# Shaping a minibinder against an SseB N-terminal domain

The starting design is a 68-residue minibinder that lays a short strand, a loop and two helices across its target, an SseB protein N-terminal domain-containing protein from an Erysipelotrichaceae bacterium.

Target sequence: MKKYTDSMDIRMDAKLDQLLSQRKAPLSEEGMNQVLRDLTMHLTGNTVFACAVYPKEEALSKIDIHAADIEKADVMQGNDNEKYFPVYTDIDHLKKAKPVLKIGEFIYLMDKQDILDFLNSNEKVAAAVANPMEDDLLLYRMQLQNMIQIGRDSQKR

Starting binder: GFTWDDEVPANDEDEDAERRRLIEEELAENRRILRALQEEVRTSEDPEAAEDRLLGYTLSAKSPRAEQ

Predicted starting complex, target first:
Amino acid sequence: MKKYTDSMDIRMDAKLDQLLSQRKAPLSEEGMNQVLRDLTMHLTGNTVFACAVYPKEEALSKIDIHAADIEKADVMQGNDNEKYFPVYTDIDHLKKAKPVLKIGEFIYLMDKQDILDFLNSNEKVAAAVANPMEDDLLLYRMQLQNMIQIGRDSQKR
Amino acid sequence: GFTWDDEVPANDEDEDAERRRLIEEELAENRRILRALQEEVRTSEDPEAAEDRLLGYTLSAKSPRAEQ
């Protein structure tokens, strides 16, 4: 995963934004099932999320880090009393939720494998949640594993 | 909804080793199921229906043990 800096030009994923908006719209059961399938298929592609984490001190000089280089992250508690790792579809969503980062907290661009590796190192966290308090898209370990494998197999064709 | 909570350490080996093992077992079973569904897409007489089952499985793939 790469450290985000304000000099980076990160392109917005307009299709993902559209699908998340459709997911919140009043749809028939069939319409919602279609949106959720389209969203899942889109997420099998090369998707990155902006994430705020506390890297270990020895990793602060690195541009590229791994989940093992993360000391901790701020998490959210859901109504089910489970813990969720917040991830954001772009920098603007992250800055809206966290306008001021804490000391030692930095923004990294995490792909699905990075997020899965973090969840596997933090067994008490149930899932990632994309754009919490807005879109509330839950991404469980098994869903992340499936999307990664589907995306990889599609590229081999 | 969601509310902010305390930060979570990246590693807590001593108390969560059993939970980690269970997660690994669930992920291994999930890979096996996914491979079977992908094989069905390749071999089915109705590949669109098989792909729909694959995506439906992915959409609903939560940890069954954590949800029960």

The binder's strand pairs with target Gln77 and holds Phe2 and Trp4 against the surface around target Met76. The loop follows target Val75 back to Glu71. Helix 1 runs from target Glu123 past Met142 to Asp153, while helix 2 meets target Leu36, Arg37, Thr40 and Met41.

All structures and binding outcomes here are computed, not measured. Each round makes replacements in the best design so far, called the reference. Residues belong to the binder unless marked as the target's.

## Round 1

Would Asp5Met/Lys62Tyr/Ser63Gly/Glu67Gln strengthen the binder's grip? No, predicted binding stays roughly where it was, and the reference stands.

Met5 gives up a salt bridge to target Lys83 but keeps the backbone hydrogen bond with target Val75. Tyr62 rests on target Tyr140 as lysine did, and positions 63 and 67 lose only marginal contacts. The salt bridge appears dispensable.

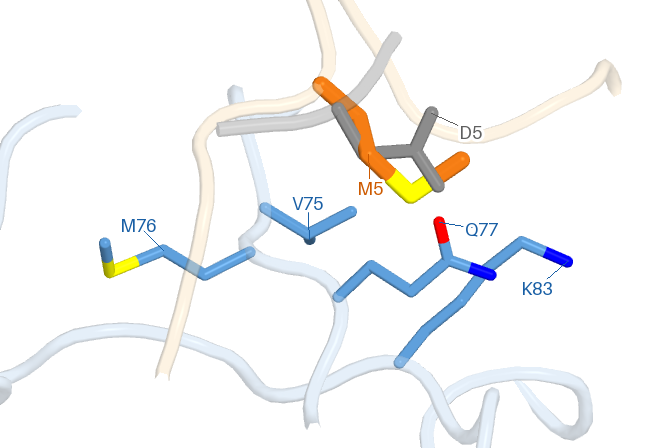
Asp5Met beside target Val75, Met76, Gln77 and Lys83, with the old side chain gray, the new one orange and target residues blue. Dashes in these pictures mark polar contacts in a single prediction; the text goes by what most predictions agree on, which may be fewer bonds.

## Round 2

Is Arg31Leu/Tyr57Arg/Ala61Arg an upgrade over the reference? No, it is a large predicted downgrade and is dropped.

The variant cannot be placed reliably. In the reference, Arg31 meets target Gln145, Tyr57 grazes target Asn146, and Ala61 lies against target Met142. Arginine may be too bulky at 61, but no single cause is isolated.

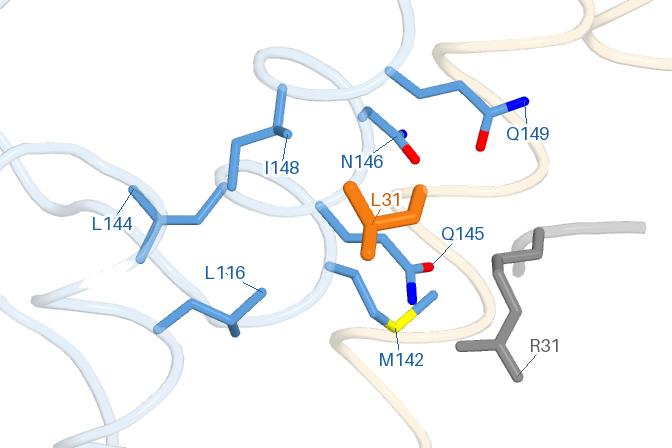
Arg31Leu, overlaid on the reference pose, near target Met142, Gln145 and Gln149.

## Round 3

Should Pro9Glu/Arg19Leu be avoided? No, it boosts predicted binding and becomes the reference.

Leu19 covers target Glu123 and Lys124 as arginine did, plausibly suiting their hydrocarbon stems without putting a positive charge beside the lysine. Loop residue Glu9 gains contact with target Lys72, though it also nears the like-charged target Glu71. Either replacement could contribute.

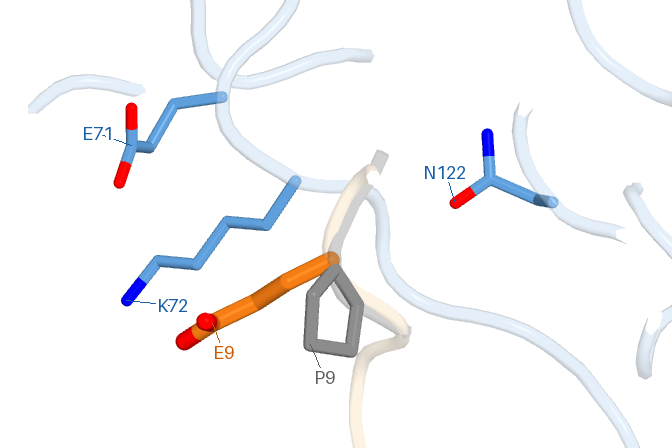
Pro9Glu beside target Glu71, Lys72 and Asn122.

## Round 4

Tighter or looser binding after Asp5Asn/Leu27Phe/Asp52Glu? Much looser, the model predicts, so the reference stays.

No dependable complex emerges. Leu27 sits among target Arg141, Met142 and Gln145, where a rigid ring might not fit. Lengthening Asp52 could also disturb its salt bridge to target Arg37, and Asn5 cannot form one with target Lys83. The blame remains unassigned.

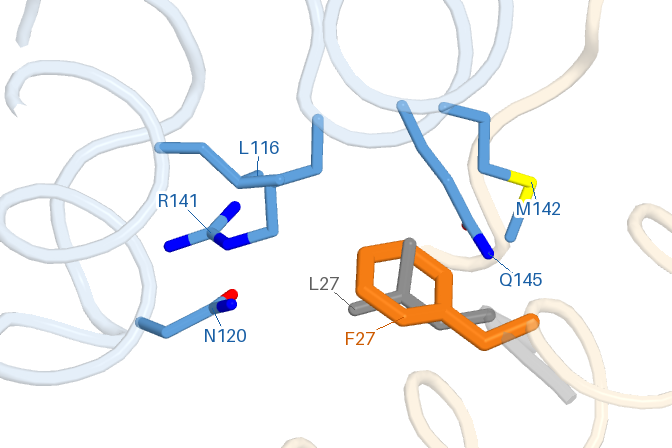
Leu27Phe near target Arg141, Met142 and Gln145.

## Round 5

Does Leu34Asn/Leu59Ile leave affinity as it is? No, predicted affinity increases, and both are carried forward.

On helix 1, Asn34 hydrogen-bonds to target Asn146 and Gln149, amides that leucine could only lean against. On helix 2, Ile59 keeps target Leu36 and adds target Arg37. Both look like closer matches, and the gain comes despite Asp5 losing its salt bridge.

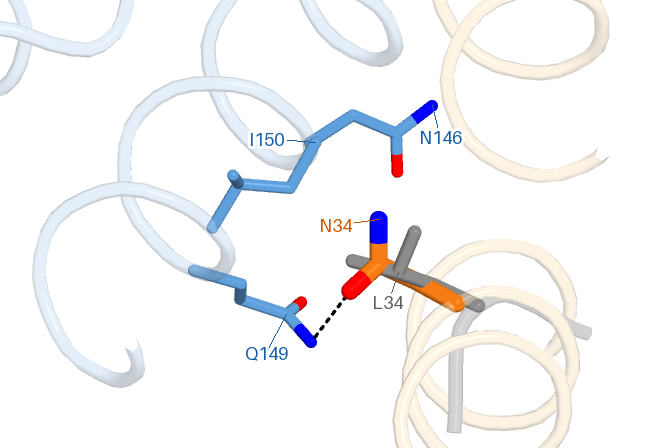
Leu34Asn beside target Asn146, Gln149 and Ile150.

## Round 6

What does Ala10Val/Leu19Arg do to target engagement? It probably weakens it, and the reference is retained.

Val10 reaches target Ile70 and Phe118, which looks useful. Arg19 hydrogen-bonds to the backbone of target Glu123 but leaves target Lys124, and Asn34 loses its bond to target Asn146. Together with round 3, this suggests that leucine suits position 19 better than arginine.

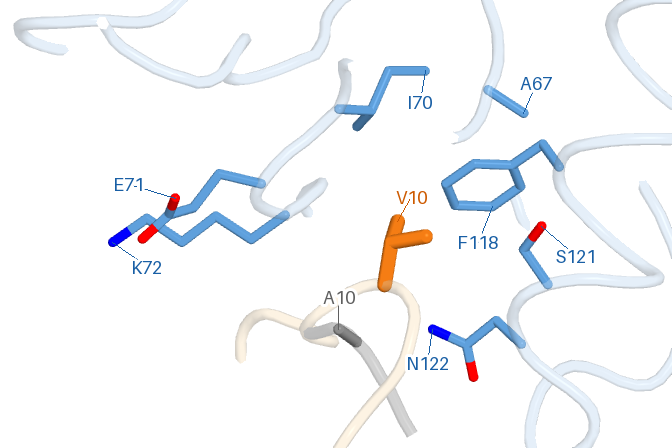
Ala10Val near target Ile70, Glu71 and Phe118.

## Round 7

Would Asp5Ala/Ala10Val/Gly56Asp strengthen the grip? Yes, it strengthens predicted binding, giving a new reference.

Val10 again meets hydrophobic target Ile70 and Phe118 and shares a backbone hydrogen bond with target Glu71, now with Leu19 in place. Asp56 makes a salt bridge to target Arg37 where glycine offered nothing, while Ala5 preserves the backbone pairing. Added burial and charge pairing may share the credit.

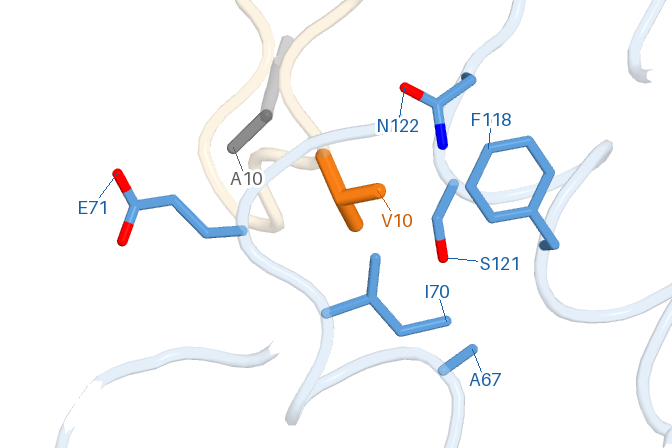
Ala10Val among target Ala67, Ile70, Glu71 and Phe118.

## Round 8

Is Ala5Val/Glu9Asp/Arg35Asp/Leu54Pro an upgrade? No, the prediction is a steep downgrade, and none is kept.

The model finds no convincing binding mode. Leu54 touches target Ile150 from helix 2, and proline, lacking a backbone NH, tends to break helices. That makes it the main suspect, though unproven. Ala5 pairs through its backbone, while Glu9 and Arg35 make only faint contact.

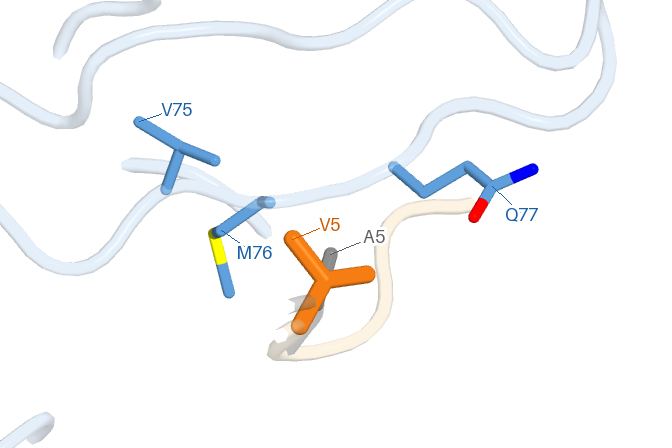
Ala5Val beside target Val75, Met76 and Gln77.

## Round 9

Should Glu7Pro/Gln38Leu/Lys62Ser/Pro64Gly be avoided? No, predicted binding improves, and this becomes the reference.

Pro7 gives up a salt bridge to target Lys72 but rests on target Asp74, which glutamate likely repelled. Leu38 trades a hydrogen bond to target Asp153 for nonpolar contact across target Gln149, Ile150 and Asp153. Ser62 still meets target Tyr140, and Gly64, like the proline before it, makes no lasting contact. Positions 7 and 38 offer the likeliest explanations.

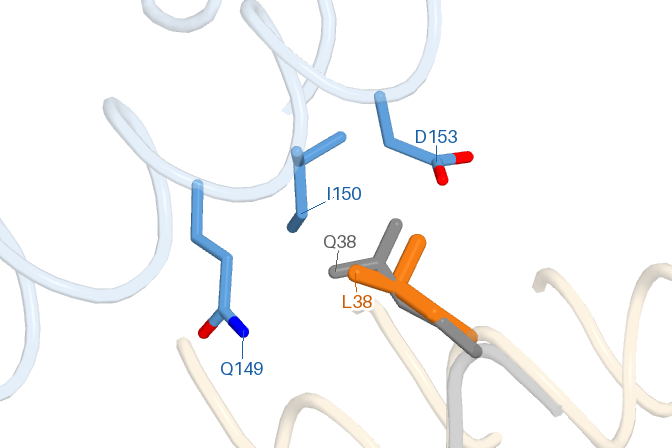
Gln38Leu beside target Gln149, Ile150 and Asp153.

## Round 10

Tighter or looser after Asp14Glu/Glu15Ala? Neither, by prediction, so the reference remains.

Both sit in the loop before helix 1. Position 14 stays clear of the target, and Ala15 forfeits a salt bridge to target Lys124. That pairing seems to add little, perhaps because Asp16 also serves the lysine.

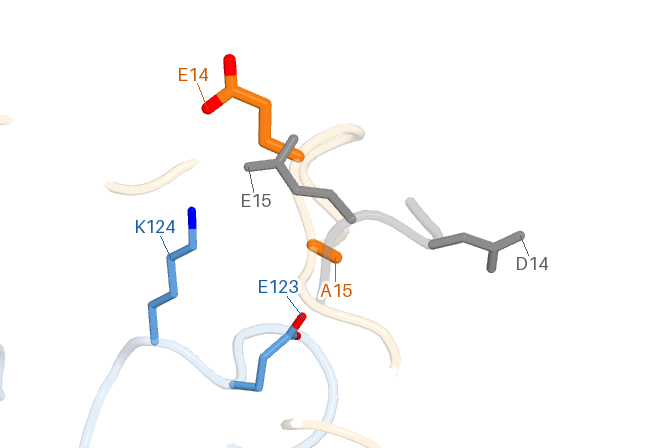
Glu15Ala and Asp14Glu near target Glu123 and Lys124.

## Round 11

Does Val10Arg/Leu38Phe leave affinity intact? Yes, predicted affinity is intact, and the reference is unchanged.

Arg10 keeps its backbone bond to target Glu71 but exchanges target Ile70 and Phe118 for target Ala68, near the like-charged target Lys56. Phe38 retains only target Asp153. The contacts do not explain why these losses cost so little.

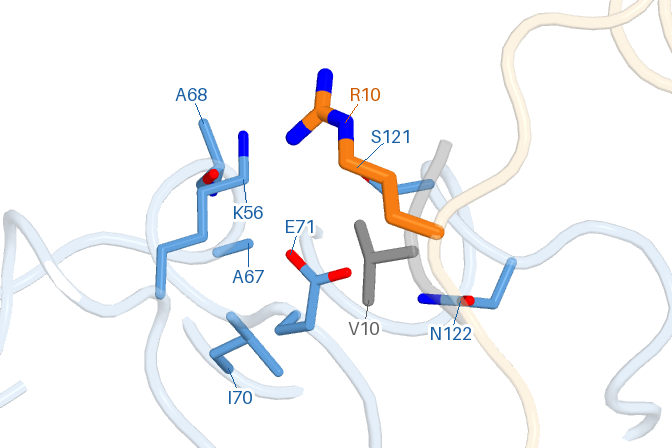
Val10Arg near target Lys56, Ala68, Ile70 and Glu71.

## Round 12

What follows for engagement from Ile23Asp/Leu55Asp? Probably far weaker engagement, and the pair is discarded.

The complex no longer takes a trustworthy shape. Ile23 normally lies against target Glu123 and Arg141, and Leu55 against target Arg37, Thr40 and Met41. Short, charged aspartates likely cannot supply that nonpolar cover and are costly to bury, even near arginines.

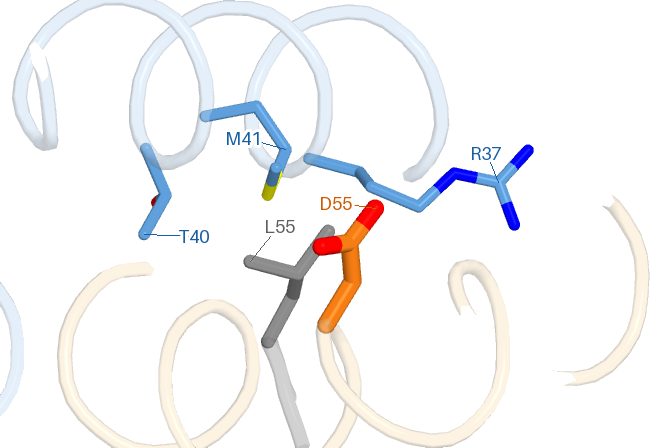
Leu55Asp beside target Arg37, Thr40 and Met41.

## Round 13

Would Thr3Lys/Val8Leu/Asn30Leu strengthen the grip? No, the predicted grip weakens sharply, so the reference holds.

The binder's position becomes uncertain. Leucine cannot reproduce Asn30's hydrogen bonds to target Gln145, Asn146 and the backbone of Met142. Leu8 may crowd target Val75 and Val125, and lysine is less suited than threonine to the strand paired with target Gln77. Any of these could be responsible.

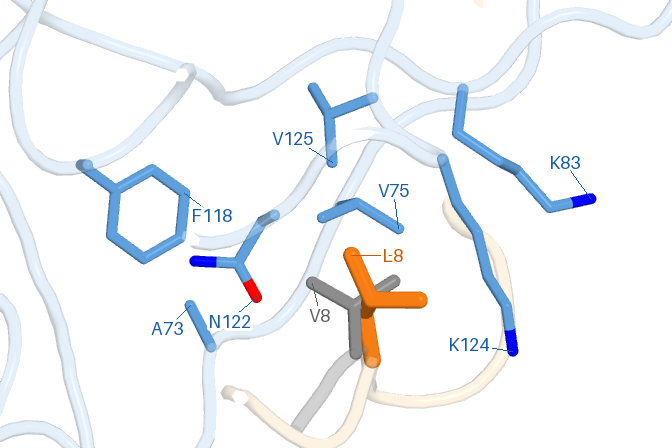
Val8Leu near target Ala73, Val75 and Val125.

## Round 14

Is Asp16Ser/Glu51Gln an upgrade? No, it is a sideways move in the prediction and is not adopted.

Ser16 loses a salt bridge to target Lys124 but also removes a negative charge near target Glu123, so the effects may cancel. Gln51 on helix 2 only brushes target Met41, where glutamate sat closer.

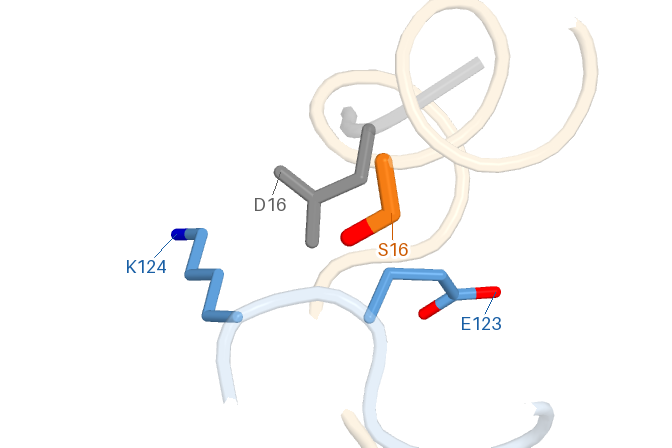
Asp16Ser beside target Glu123 and Lys124.

## Round 15

Should Leu19Ile/Glu67Asp be avoided? Not necessarily; it is predicted to be neutral, and the reference stays.

Ile19 keeps target Glu123 but releases target Lys124, and Asp16's salt bridge goes too. Tail position 67 holds no stable contact either way. Since isoleucine is tolerated, nonpolar character at 19 may matter more than touching the lysine.

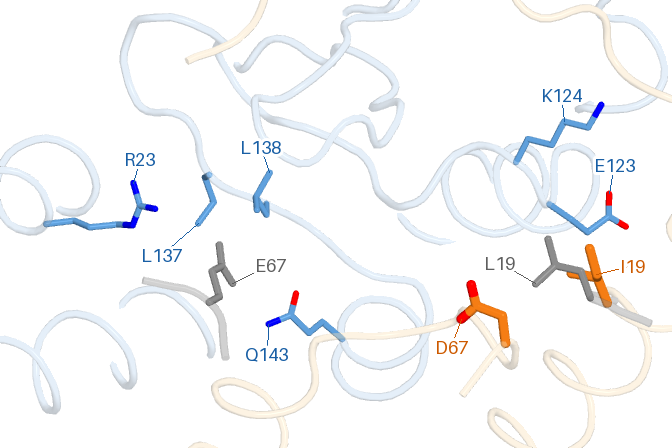
Leu19Ile and Glu67Asp, shown with target Arg23, Glu123, Lys124 and Gln143.

## Round 16

Tighter or looser after Phe2Met/Thr3Ser/Ile59Val? Neither, really, in the model, and the reference carries on.

Met2 still covers target Met76, Tyr84 and Val129, though not Gly78 or Asp136. Ser3 keeps the strand pairing. Val59 lets go of target Arg37 but retains target Leu36 and the bond to target Gln143. These conservative changes apparently preserve what matters.

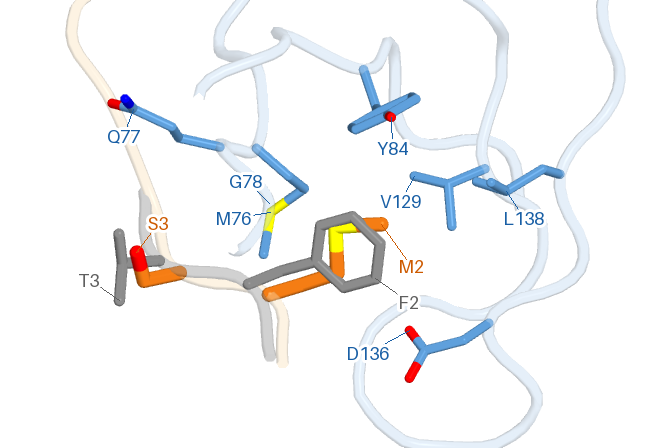
Phe2Met and Thr3Ser near target Met76, Gln77, Tyr84 and Val129.

## Round 17

Does Asp16Asn/Asp52Tyr leave affinity intact? Yes, computed affinity holds, with no change of reference.

Like serine, Asn16 sheds both attraction to target Lys124 and repulsion from target Glu123. Tyr52 loses the salt bridge to target Arg37 but stays against it and hydrogen-bonds to target Gln34. Asp56 remains available to balance the arginine, which may soften the loss.

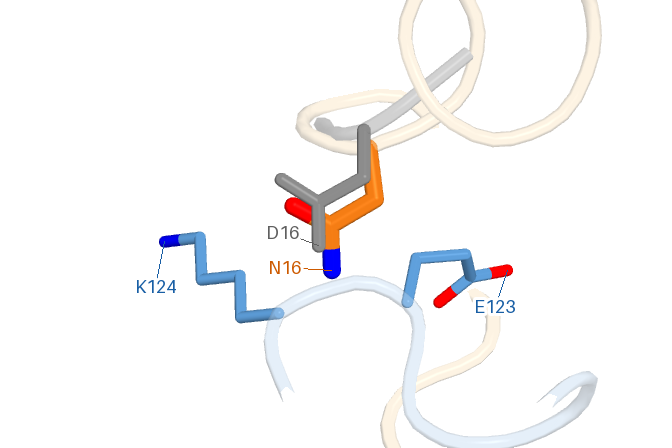
Asp16Asn beside target Glu123 and Lys124.

## Round 18

How does Glu9Asn/Arg42Met affect engagement? Probably no change, so the reference is kept.

Asn9 drifts from target Lys72. On helix 1, Met42 loses a salt bridge to target Asp153 but also ends a like-charge encounter with target Arg157. Again, a charge between opposing neighbours seems to offer little net benefit.

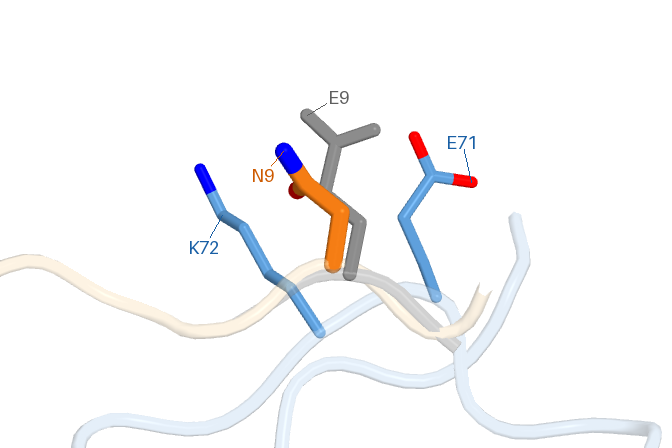
Glu9Asn beside target Glu71 and Lys72.

## Round 19

Would Asn34His/Ile59Arg strengthen the grip? No, it weakens the predicted grip and is set aside.

His34 touches target Asn146, Gln149 and Ile150 but lacks asparagine's hydrogen bond to Gln149. Arg59 gains one to target Asn33, yet brings a positive charge near target Leu36 and Arg37, and Thr58 loses its backbone bond to target Gln143. Either larger side chain may fit less well.

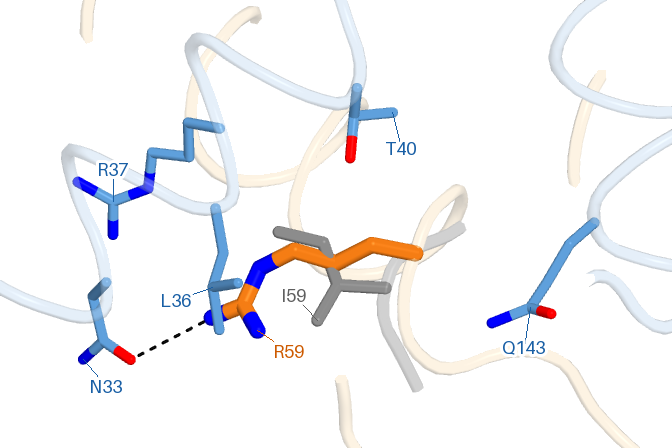
Ile59Arg near target Asn33, Leu36, Arg37, Thr40 and Gln143.

## The overall best design

The round 9 design is best, combining the replacements from rounds 3, 5, 7 and 9. It is predicted to bind far better than the start, with a confidently modelled interface.

Final binder: GFTWADPVEVNDEDEDAELRRLIEEELAENRRINRALLEEVRTSEDPEAAEDRLLDYTISASSGRAEQ

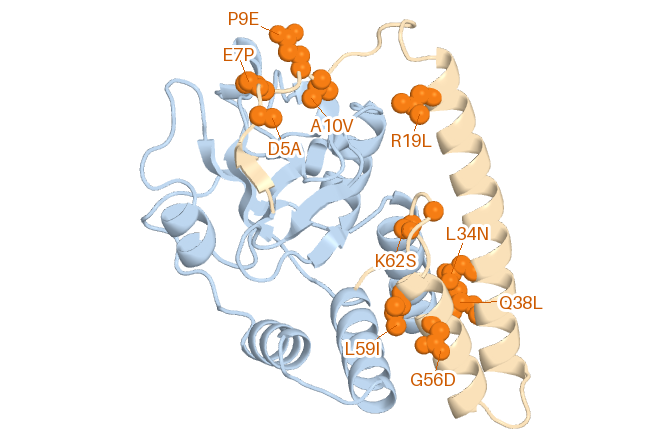
The final complex, with the target pale blue, the binder pale orange and side chains that differ from the start as orange spheres.

## What this target wants

The predictions favor an extended N-terminal segment that pairs its backbone with the target between Glu71 and Asn79. It carries large hydrophobic side chains at 2 and 4, valine at 8, and an uncharged proline at 7 beside target Asp74. Valine at 10 reaches target Ile70 and Phe118, although arginine is tolerated there.

Along helix 1, they favor aliphatic residues at 19, 23 and 27, then asparagines at 30 and 34 to hydrogen-bond with the target's Gln145, Asn146 and Gln149 patch. Leucine at 38 covers target Ile150. On helix 2, they favor leucines at 54 and 55, Thr58 against target Gln143 and Asn146, a branched aliphatic residue at 59, and an acidic partner for target Arg37. Charges at 15, 16 and 42 appear optional.

The predictions discourage aspartate at 23 and 55, proline within helix 2, arginine at 19 or 59, extra bulk at 8, 27, 34 or 61, and loss of Asn30's amide. Because every round combines replacements, each of these preferences remains an inference.